# Fitting an antibody to the strands of a PepSY domain

The surface this antibody Fv covers is built mostly from β-strands, where charged side chains lie among hydrophobic and aromatic ones. It belongs to the target, a PepSY domain-containing protein.

Target sequence: MSPGIGLMKRRLEKEKDAIALAVSGIAKKYNAVPDTIETLETKYHEDAGDWYVALGWDEKKAIIKMDSVQGTITEIKEI

Starting design: VH: QITLKESGPTLVKPTQTLTLTCTFSGFSPSTNVLAVSWIRQPPGKALEWLASIYVNDSKNYNPSLKSRLTVTKDTSKNQVVLTMTNMDPVDTATYYCARIELRFKMYWGQGTLVTVSS VL: DIQMTQSPSSLSTSVGDRVTITCRASQDLNTFLAWYQQKPGKAPKLLIYDASSLESGVASRFSGSGSGTDFTFTISSLQPEDVATYFCQQYLRGQITFGQGTKLEIK

Backbone model:
């Protein structure tokens, strides 16, 4: 039996932690220097329990989707 | 809550440069807006993306029009400005600005018709 | 360049009918596709984002499905106020592409 998203403990409760995970993911995937990665926007989608973080670096931009319950990156899409 | 309004001339002569301004009202663009885009629609025809500017000042242009387009922003005035050079009657269209939020949600201004005619 | 093929280009049908419109992308979009409604003289209005998520305040008769390259927009039971042109829209590597639109009319 899985509890509903709204009642589950979340590993990513704070925006700053979601940003840090997203930055780490972009730095690793693109071999980007973390100090050059700029946060463009963040949003938490409460019904799904997902963080969305938009980052920019080296003329590139991406949206990183993260599962707030497990604290994992689930998708990276260049935009 | 954030609304956008396009402003600029409604009539432009061939070869002139069009300058359009998109003005935000409501919340600051930096809190909920990933980018602002300009899109046009000739009467009865498909939408055509022109340019986007992001909150970090990076810019993307439609490659087929890039040499004619410049997009800039002035955050102190809550404005994004599009400049399009060498206007021609085929550029007659309704010009929209739109804000882009995460998950590719695009919210449009009312649009402004620009007619290019001698 | 990403190509978007939307079909049909026009459709005439009756109130109460089910309407289906498709978009096909030349590249994998995952779920990053949206559907818009545009009435004459008005700006496009967001209906569906993220391929299948219904925008707040949009009637539940509208739905979207698909992922990757093939996407479907459905009106379960056409209403008179649904007469409009419908567009799909995608966003990949800094470029925005729209489907050419489907003009929906009532017989």
């Amino acid at each position: 039996m899985s509890p509903g998203i709204g009642l589950m403990k979340r590993r990513l409760e704070k925006e700053k932690d979601a940003i840090a995970l997203a930055v780490s993911g972009i730095a690793k995937k693109y071999n980007a220097v973390p100090d050059t990665i700029e946060t463009l926007e963040t949003k938490y989608h409460e019904d799904a329990g997902d963080w969305y973080v938009a980052l920019g670096w080296d003329e590139k931009k991406a949206i990183i989707k993260m599962d707030s319950v497990q604290g994992t990156i689930t998708e990276i899409k260049e935009i | 809550q954030i609304t956008l309004k396009e402003s600029g001339p409604t009539l432009v002569k061939p070869t002139q440069t069009l300058t359009l301004t998109c003005t935000f009202s409501g919340f600051s663009p930096s809190t909920n807006v990933l980018a602002v885009s300009w899109i046009r629609q000739p009467p009865g025809k498909a939408l055509e993306w022109l340019a986007s500017i992001y909150v970090n000042d990076s810019k993307n242009y439609n490659p087929s029009l890039k040499s004619r387009l410049t997009v800039t922003k002035d955050t102190s005035k809550n404005q994004v400005v599009l400049t399009m050079t060498n206007m021609d009657p085929v550029d007659t269209a309704t010009y929209y600005c739109a804000r882009i939020e995460l998950r590719f949600k695009m919210y449009w201004g009312q649009g402004t018709l620009v007619t290019v005619s001698s | 360049d990403i190509q978007m093929t939307q079909s049909p280009s026009s459709l005439s049908t009756s109130v109460g009918d089910r309407v289906t419109i498709t978009c096909r992308a030349s590249q994998d979009l995952n779920t990053f596709l949206a559907w818009y409604q545009q009435k004459p003289g008005k700006a496009p209005k967001l209906l569906i984002y993220d391929a299948s998520s219904l925008e707040s305040g949009v009637a539940s008769r509208f739905s979207g499905s698909g992922s990757g390259t093939d996407f479907t927009f459905t009106i379960s039971s056409l209403q008179p106020e649904d007469v409009a042109t419908y567009f799909c829209q995608q966003y990949l590597r800094g470029q925005i592409t729209f489907g050419q639109g489907t003009k929906l009319e009532i017989k």

All structures and binding outcomes here are computed, and none has been measured at the bench. Each trial makes one or two substitutions in the incumbent, the best design so far. Binder residues are labelled VH or VL, and numbering is sequential along each chain.

## CDR-H2 and the light-chain loops

Trial 1: what happens with VH Tyr54→Phe and VL Tyr91→Ala?

Prediction: the modelled interface improves greatly, and the pair is carried forward. VH Phe54, in CDR-H2, keeps the tyrosine's contact with target Lys61 and adds Ile79, which the shortened VL residue 91 in CDR-L3 now only grazes. CDR-H1 also gains packing against target Glu41. A ring without its hydroxyl may suit the nonpolar isoleucine, but the two substitutions cannot be credited separately.

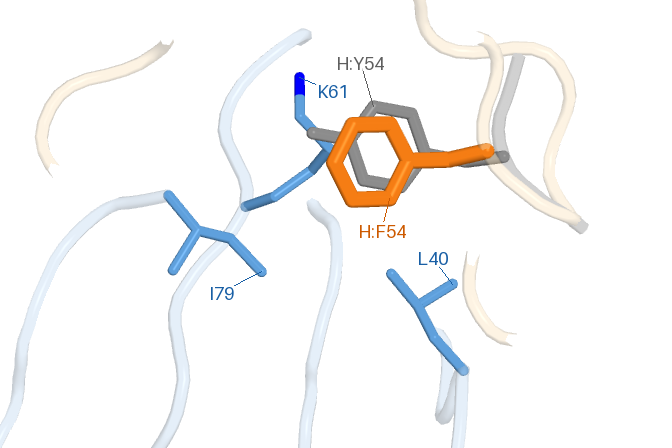
VH Tyr54→Phe, with the old side chain gray, the new one orange, and target Leu40, Lys61 and Ile79 blue. In every panel, a dashed line is a polar contact in that particular model; the discussion ignores those that don't recur across predictions.

Trial 2: how does VH Phe54→Gln fare at the same site?

Prediction: it underperforms badly in silico. Phenylalanine rests against target Lys61 and Ile79, whereas the glutamine variant cannot be placed reliably. A flexible amide probably makes a poor replacement for that flat, nonpolar surface.

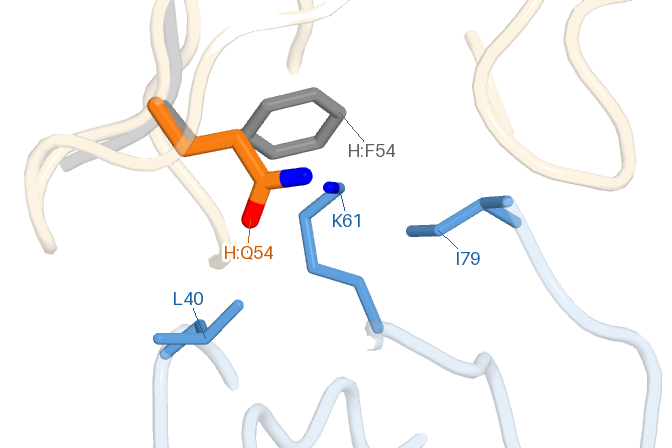
VH Phe54→Gln, overlaid on the incumbent's pose, with target Leu40, Lys61 and Ile79.

Trial 3: what does VL Asp28→Gln do in CDR-L1?

Prediction: the modelled interface deteriorates sharply. Despite lying near the like-charged target Glu75, the aspartate forms a salt bridge and a backbone hydrogen bond with Lys77. Glutamine holds no lasting contact, and the binder shifts, suggesting that the charge pair helps set its position.

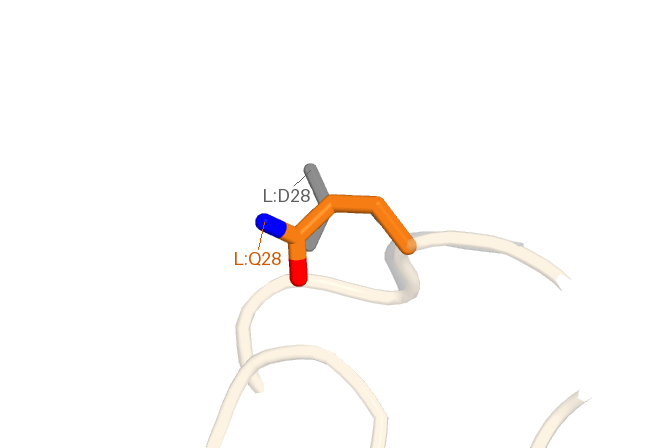
Close-up of VL Asp28→Gln.

Trial 4: and VL Arg93→Gly, in CDR-L3?

Prediction: this variant outperforms in silico and becomes the incumbent. Both residues bond backbone to backbone with target Glu78, which requires no side chain. Elsewhere, VL Thr31 gains a hydrogen bond to target Lys65 and VL Asp50 meets target Tyr52, while VH Leu34 loses a backbone bond to target Glu41. Glycine may let the light chain settle more comfortably.

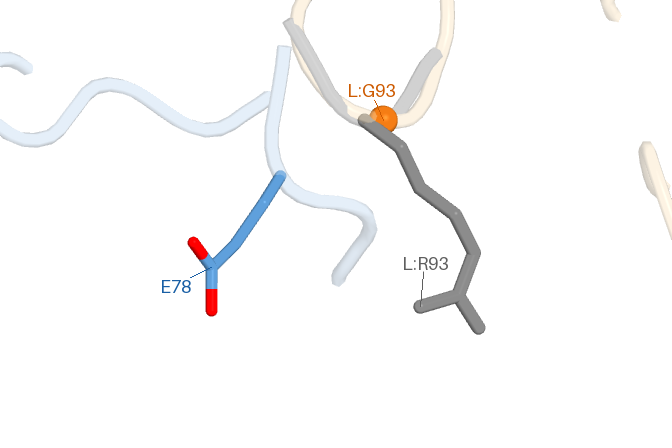
VL Arg93→Gly beside target Glu78.

## CDR-H3 and its neighbours

Trial 5: what follows from VH Leu34→Asn with VH Phe104→Asn?

Prediction: the pair underperforms by a wide margin in silico. In the incumbent, the CDR-H1 leucine covers target Leu40 and Glu41, and the CDR-H3 phenylalanine covers Ile63 and Ile79. No dependable pose emerges with the asparagines, plausibly because small polar groups cannot supply that hydrophobic packing.

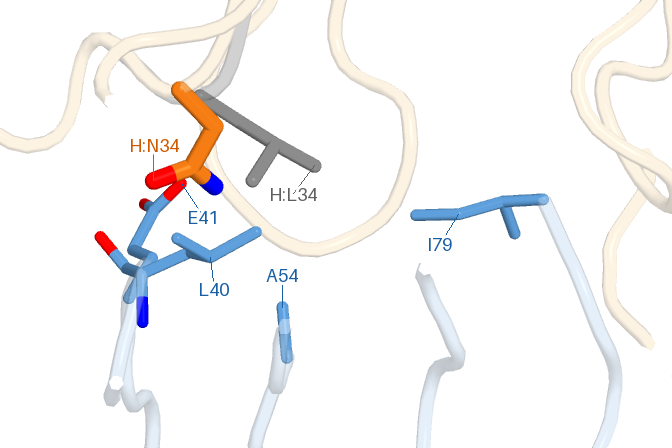
VH Leu34→Asn, overlaid on the incumbent's pose, with target Leu40, Glu41, Ala54 and Ile79.

Trial 6: how about VH Phe54→Leu with VH Arg103→Phe?

Prediction: the modelled interface deteriorates severely. The substitutions remove the ring against target Lys61 and Ile79, along with an arginine that hydrogen-bonds to target His45 and lies against Tyr52. The new pose is too uncertain to show which loss matters.

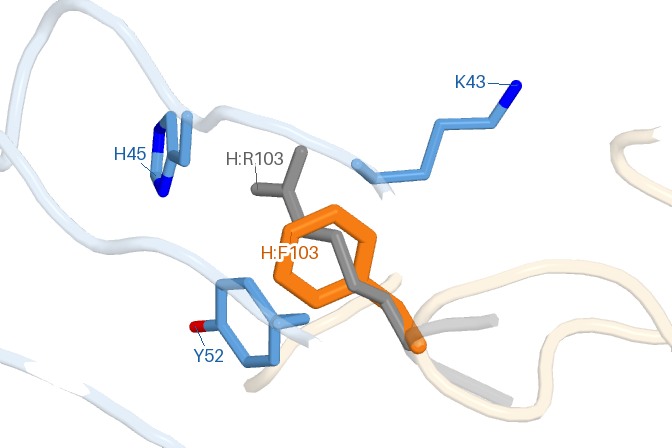
VH Arg103→Phe, overlaid on the incumbent's pose, with target Lys43, His45 and Tyr52.

Trial 7: what comes of VH Leu102→Phe with VL Ala91→Leu?

Prediction: in silico, the variant underperforms heavily. VH Leu102 nestles among target Glu41, Thr42, Lys43, Tyr52 and Ile63, while VL Ala91 only brushes Ile79. Enlarging both leaves no trustworthy pose. Crowding at VH position 102 is one possible cause.

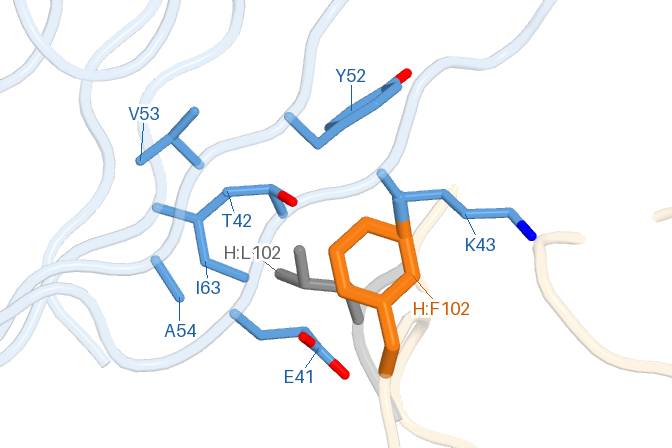
VH Leu102→Phe with target residues including Glu41, Lys43, Tyr52 and Ile63.

Trial 8: what if VH Arg103→Phe is paired with VL Ala91→Trp?

Prediction: the modelled interface improves, and both substitutions join the incumbent. VH Phe103 gives up the hydrogen bond to target His45 but still lies against His45 and Tyr52, and now Lys43 too. VL Trp91 reaches target Ile63. Nearby, VH Glu101 gains a salt bridge to target Lys43, and VH Phe104 trades target Ile79 for Tyr52.

Added aromatic packing may outweigh the lost bond. Since VH Phe103 is tolerated here, VH Leu54 becomes the likelier culprit in trial 6.

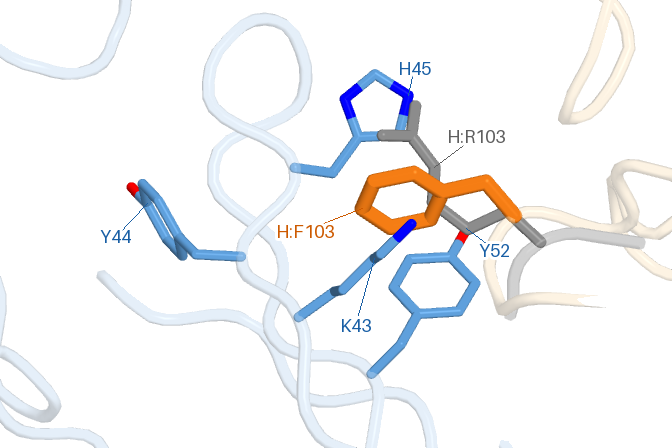
VH Arg103→Phe with target Lys43, Tyr44, His45 and Tyr52.

## CDR-L2 and CDR-H2

Trial 9: what is the effect of VL Asp50→Ser, in CDR-L2?

Prediction: serine underperforms in silico. Aspartate touches and hydrogen-bonds to target His45 and Tyr52, whereas serine hardly reaches Tyr52. VL Thr31 also loses its bonds to target Tyr52 and Lys65, so the carboxylate appears to support a wider polar network.

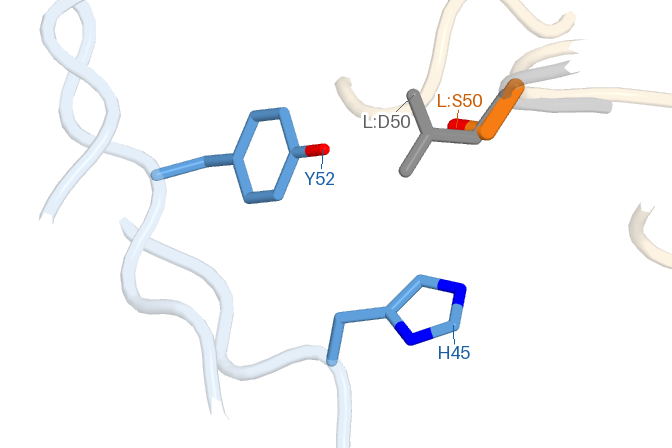
VL Asp50→Ser with target His45 and Tyr52.

Trial 10: how do VH Phe54→Trp and VL Leu92→Ser compare with the incumbent?

Prediction: the modelled interface deteriorates greatly. Tryptophan retains contact with target Lys61 and Ile79, and the CDR-L3 serine swaps packing against target Lys77 for a hydrogen bond. VH Phe104 loses contact with target Tyr52. Extra bulk or lost packing could contribute, though the contacts do not clearly explain so large a drop.

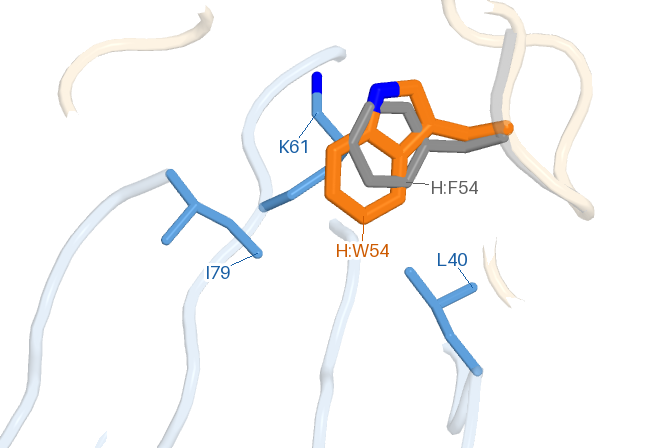
VH Phe54→Trp with target Leu40, Lys61 and Ile79.

Trial 11: what about VH Phe54→Tyr with VH Ser58→Gln, both in CDR-H2?

Prediction: the pair underperforms in silico. Tyrosine still meets target Lys61 and Ile79, and glutamine bonds to Lys61 as serine does. The unchanged contacts offer no explanation, although a cost for the ring hydroxyl would agree with trial 1.

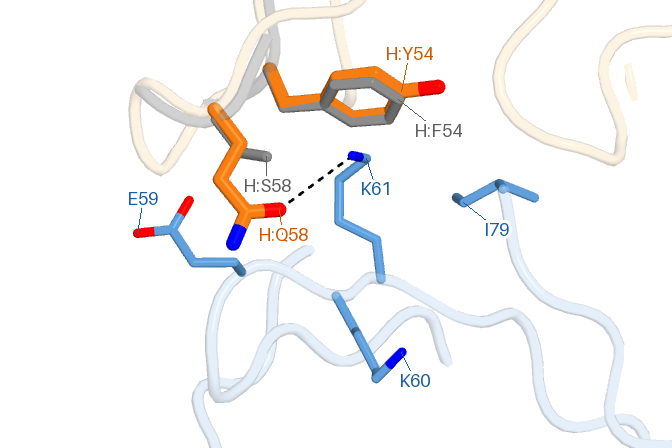
VH Phe54→Tyr and Ser58→Gln with target Glu59, Lys60, Lys61 and Ile79.

## Around CDR-H3 and CDR-L1

Trial 12: where do VH Glu101→Ser and VL Thr31→Ser lead?

Prediction: the modelled interface holds level, and the incumbent stays. VH Ser101 sheds both the salt bridge to target Lys43 and a like-charge approach to Glu41, changes that may cancel. VL Ser31 keeps a hydroxyl and the bonds to target Tyr52 and Lys65.

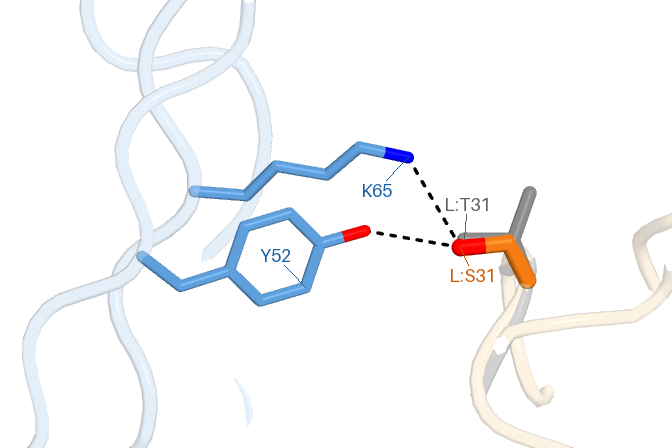
VL Thr31→Ser with target Tyr52 and Lys65.

Trial 13: and VH Val55→Ile with VH Glu101→Tyr?

Prediction: the pair roughly ties in silico and is not kept. Isoleucine, like valine, leans on target Leu40 from CDR-H2. Tyrosine only skims target Glu41, again removing an attraction and a repulsion together.

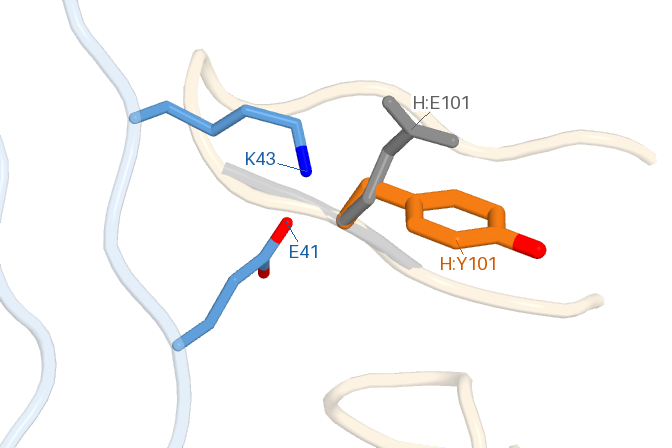
VH Glu101→Tyr with target Glu41 and Lys43.

Trial 14: what does VL Phe32→Met do in CDR-L1?

Prediction: performance in silico is about the same, so phenylalanine remains. Methionine preserves contact with target Lys65 and Lys77 but loses Tyr52 and Glu75. A new backbone hydrogen bond from VH Leu102 to target Lys43 may compensate, although that leucine lets go of Ile63.

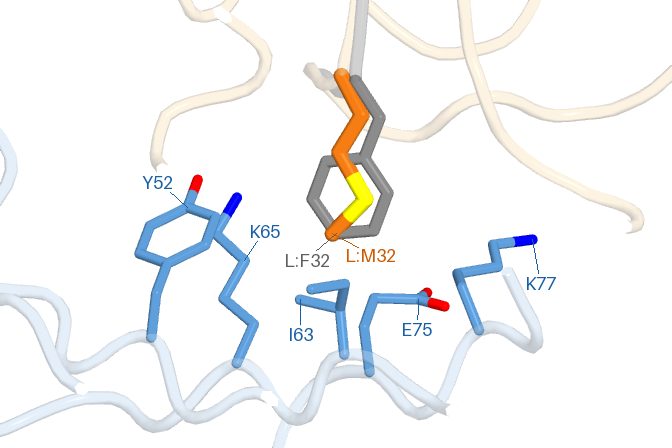
VL Phe32→Met with target Tyr52, Ile63, Lys65, Glu75 and Lys77.

Trial 15: what results from VH Leu102→Tyr with VL Leu92→Arg?

Prediction: the modelled interface deteriorates steeply. Tyrosine keeps the backbone bond to target Glu41, but the leucine's broad packing shrinks to Lys43 alone, and VH Glu101 loses its salt bridge. VL Arg92 still touches target Lys77, bringing positive charge beside a lysine. A poorly fitting ring would echo trial 7, though neither trial isolates it.

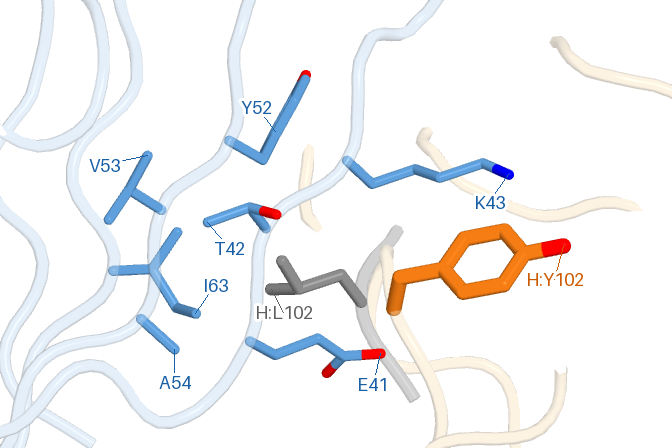
VH Leu102→Tyr with target residues including Glu41, Lys43, Tyr52 and Ile63.

## The whole interface

The best design comes from trial 8 and carries VH Tyr54→Phe, VH Arg103→Phe, VL Tyr91→Trp and VL Arg93→Gly. It far outperforms the start in silico, with a confidently predicted interface.

Final design: VH: QITLKESGPTLVKPTQTLTLTCTFSGFSPSTNVLAVSWIRQPPGKALEWLASIFVNDSKNYNPSLKSRLTVTKDTSKNQVVLTMTNMDPVDTATYYCARIELFFKMYWGQGTLVTVSS VL: DIQMTQSPSSLSTSVGDRVTITCRASQDLNTFLAWYQQKPGKAPKLLIYDASSLESGVASRFSGSGSGTDFTFTISSLQPEDVATYFCQQWLGGQITFGQGTKLEIK

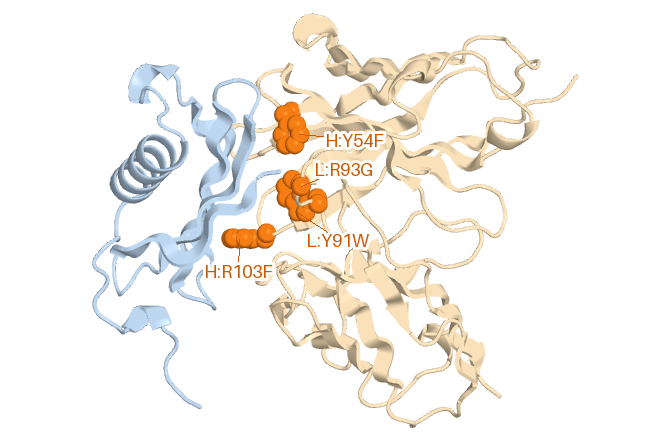
The final complex, with the target pale blue, the binder pale orange and the side chains that differ from the start as orange spheres.

The predictions favor a hydrophobic centre: VH Leu102 and Phe104 against target Tyr52 and Ile63, VH Leu34 on target Leu40, and VH Phe54 against target Lys61 and Ile79. They also favor the aromatics VH Phe103 and VL Trp91 as a pair, and glycine over arginine at VL 93. Around this centre, they favor VL Asp28 facing target Lys77 and VL Asp50 facing target His45 and Tyr52.

VH 55 and 101 and VL 31 and 32 appear more forgiving. The predictions argue against neutralizing either aspartate or putting glutamine at VH 54. On the weaker evidence of paired substitutions, they also discourage other replacements for VH Phe54, aromatic rings at VH 102, and small polar side chains at VH 34 and 104.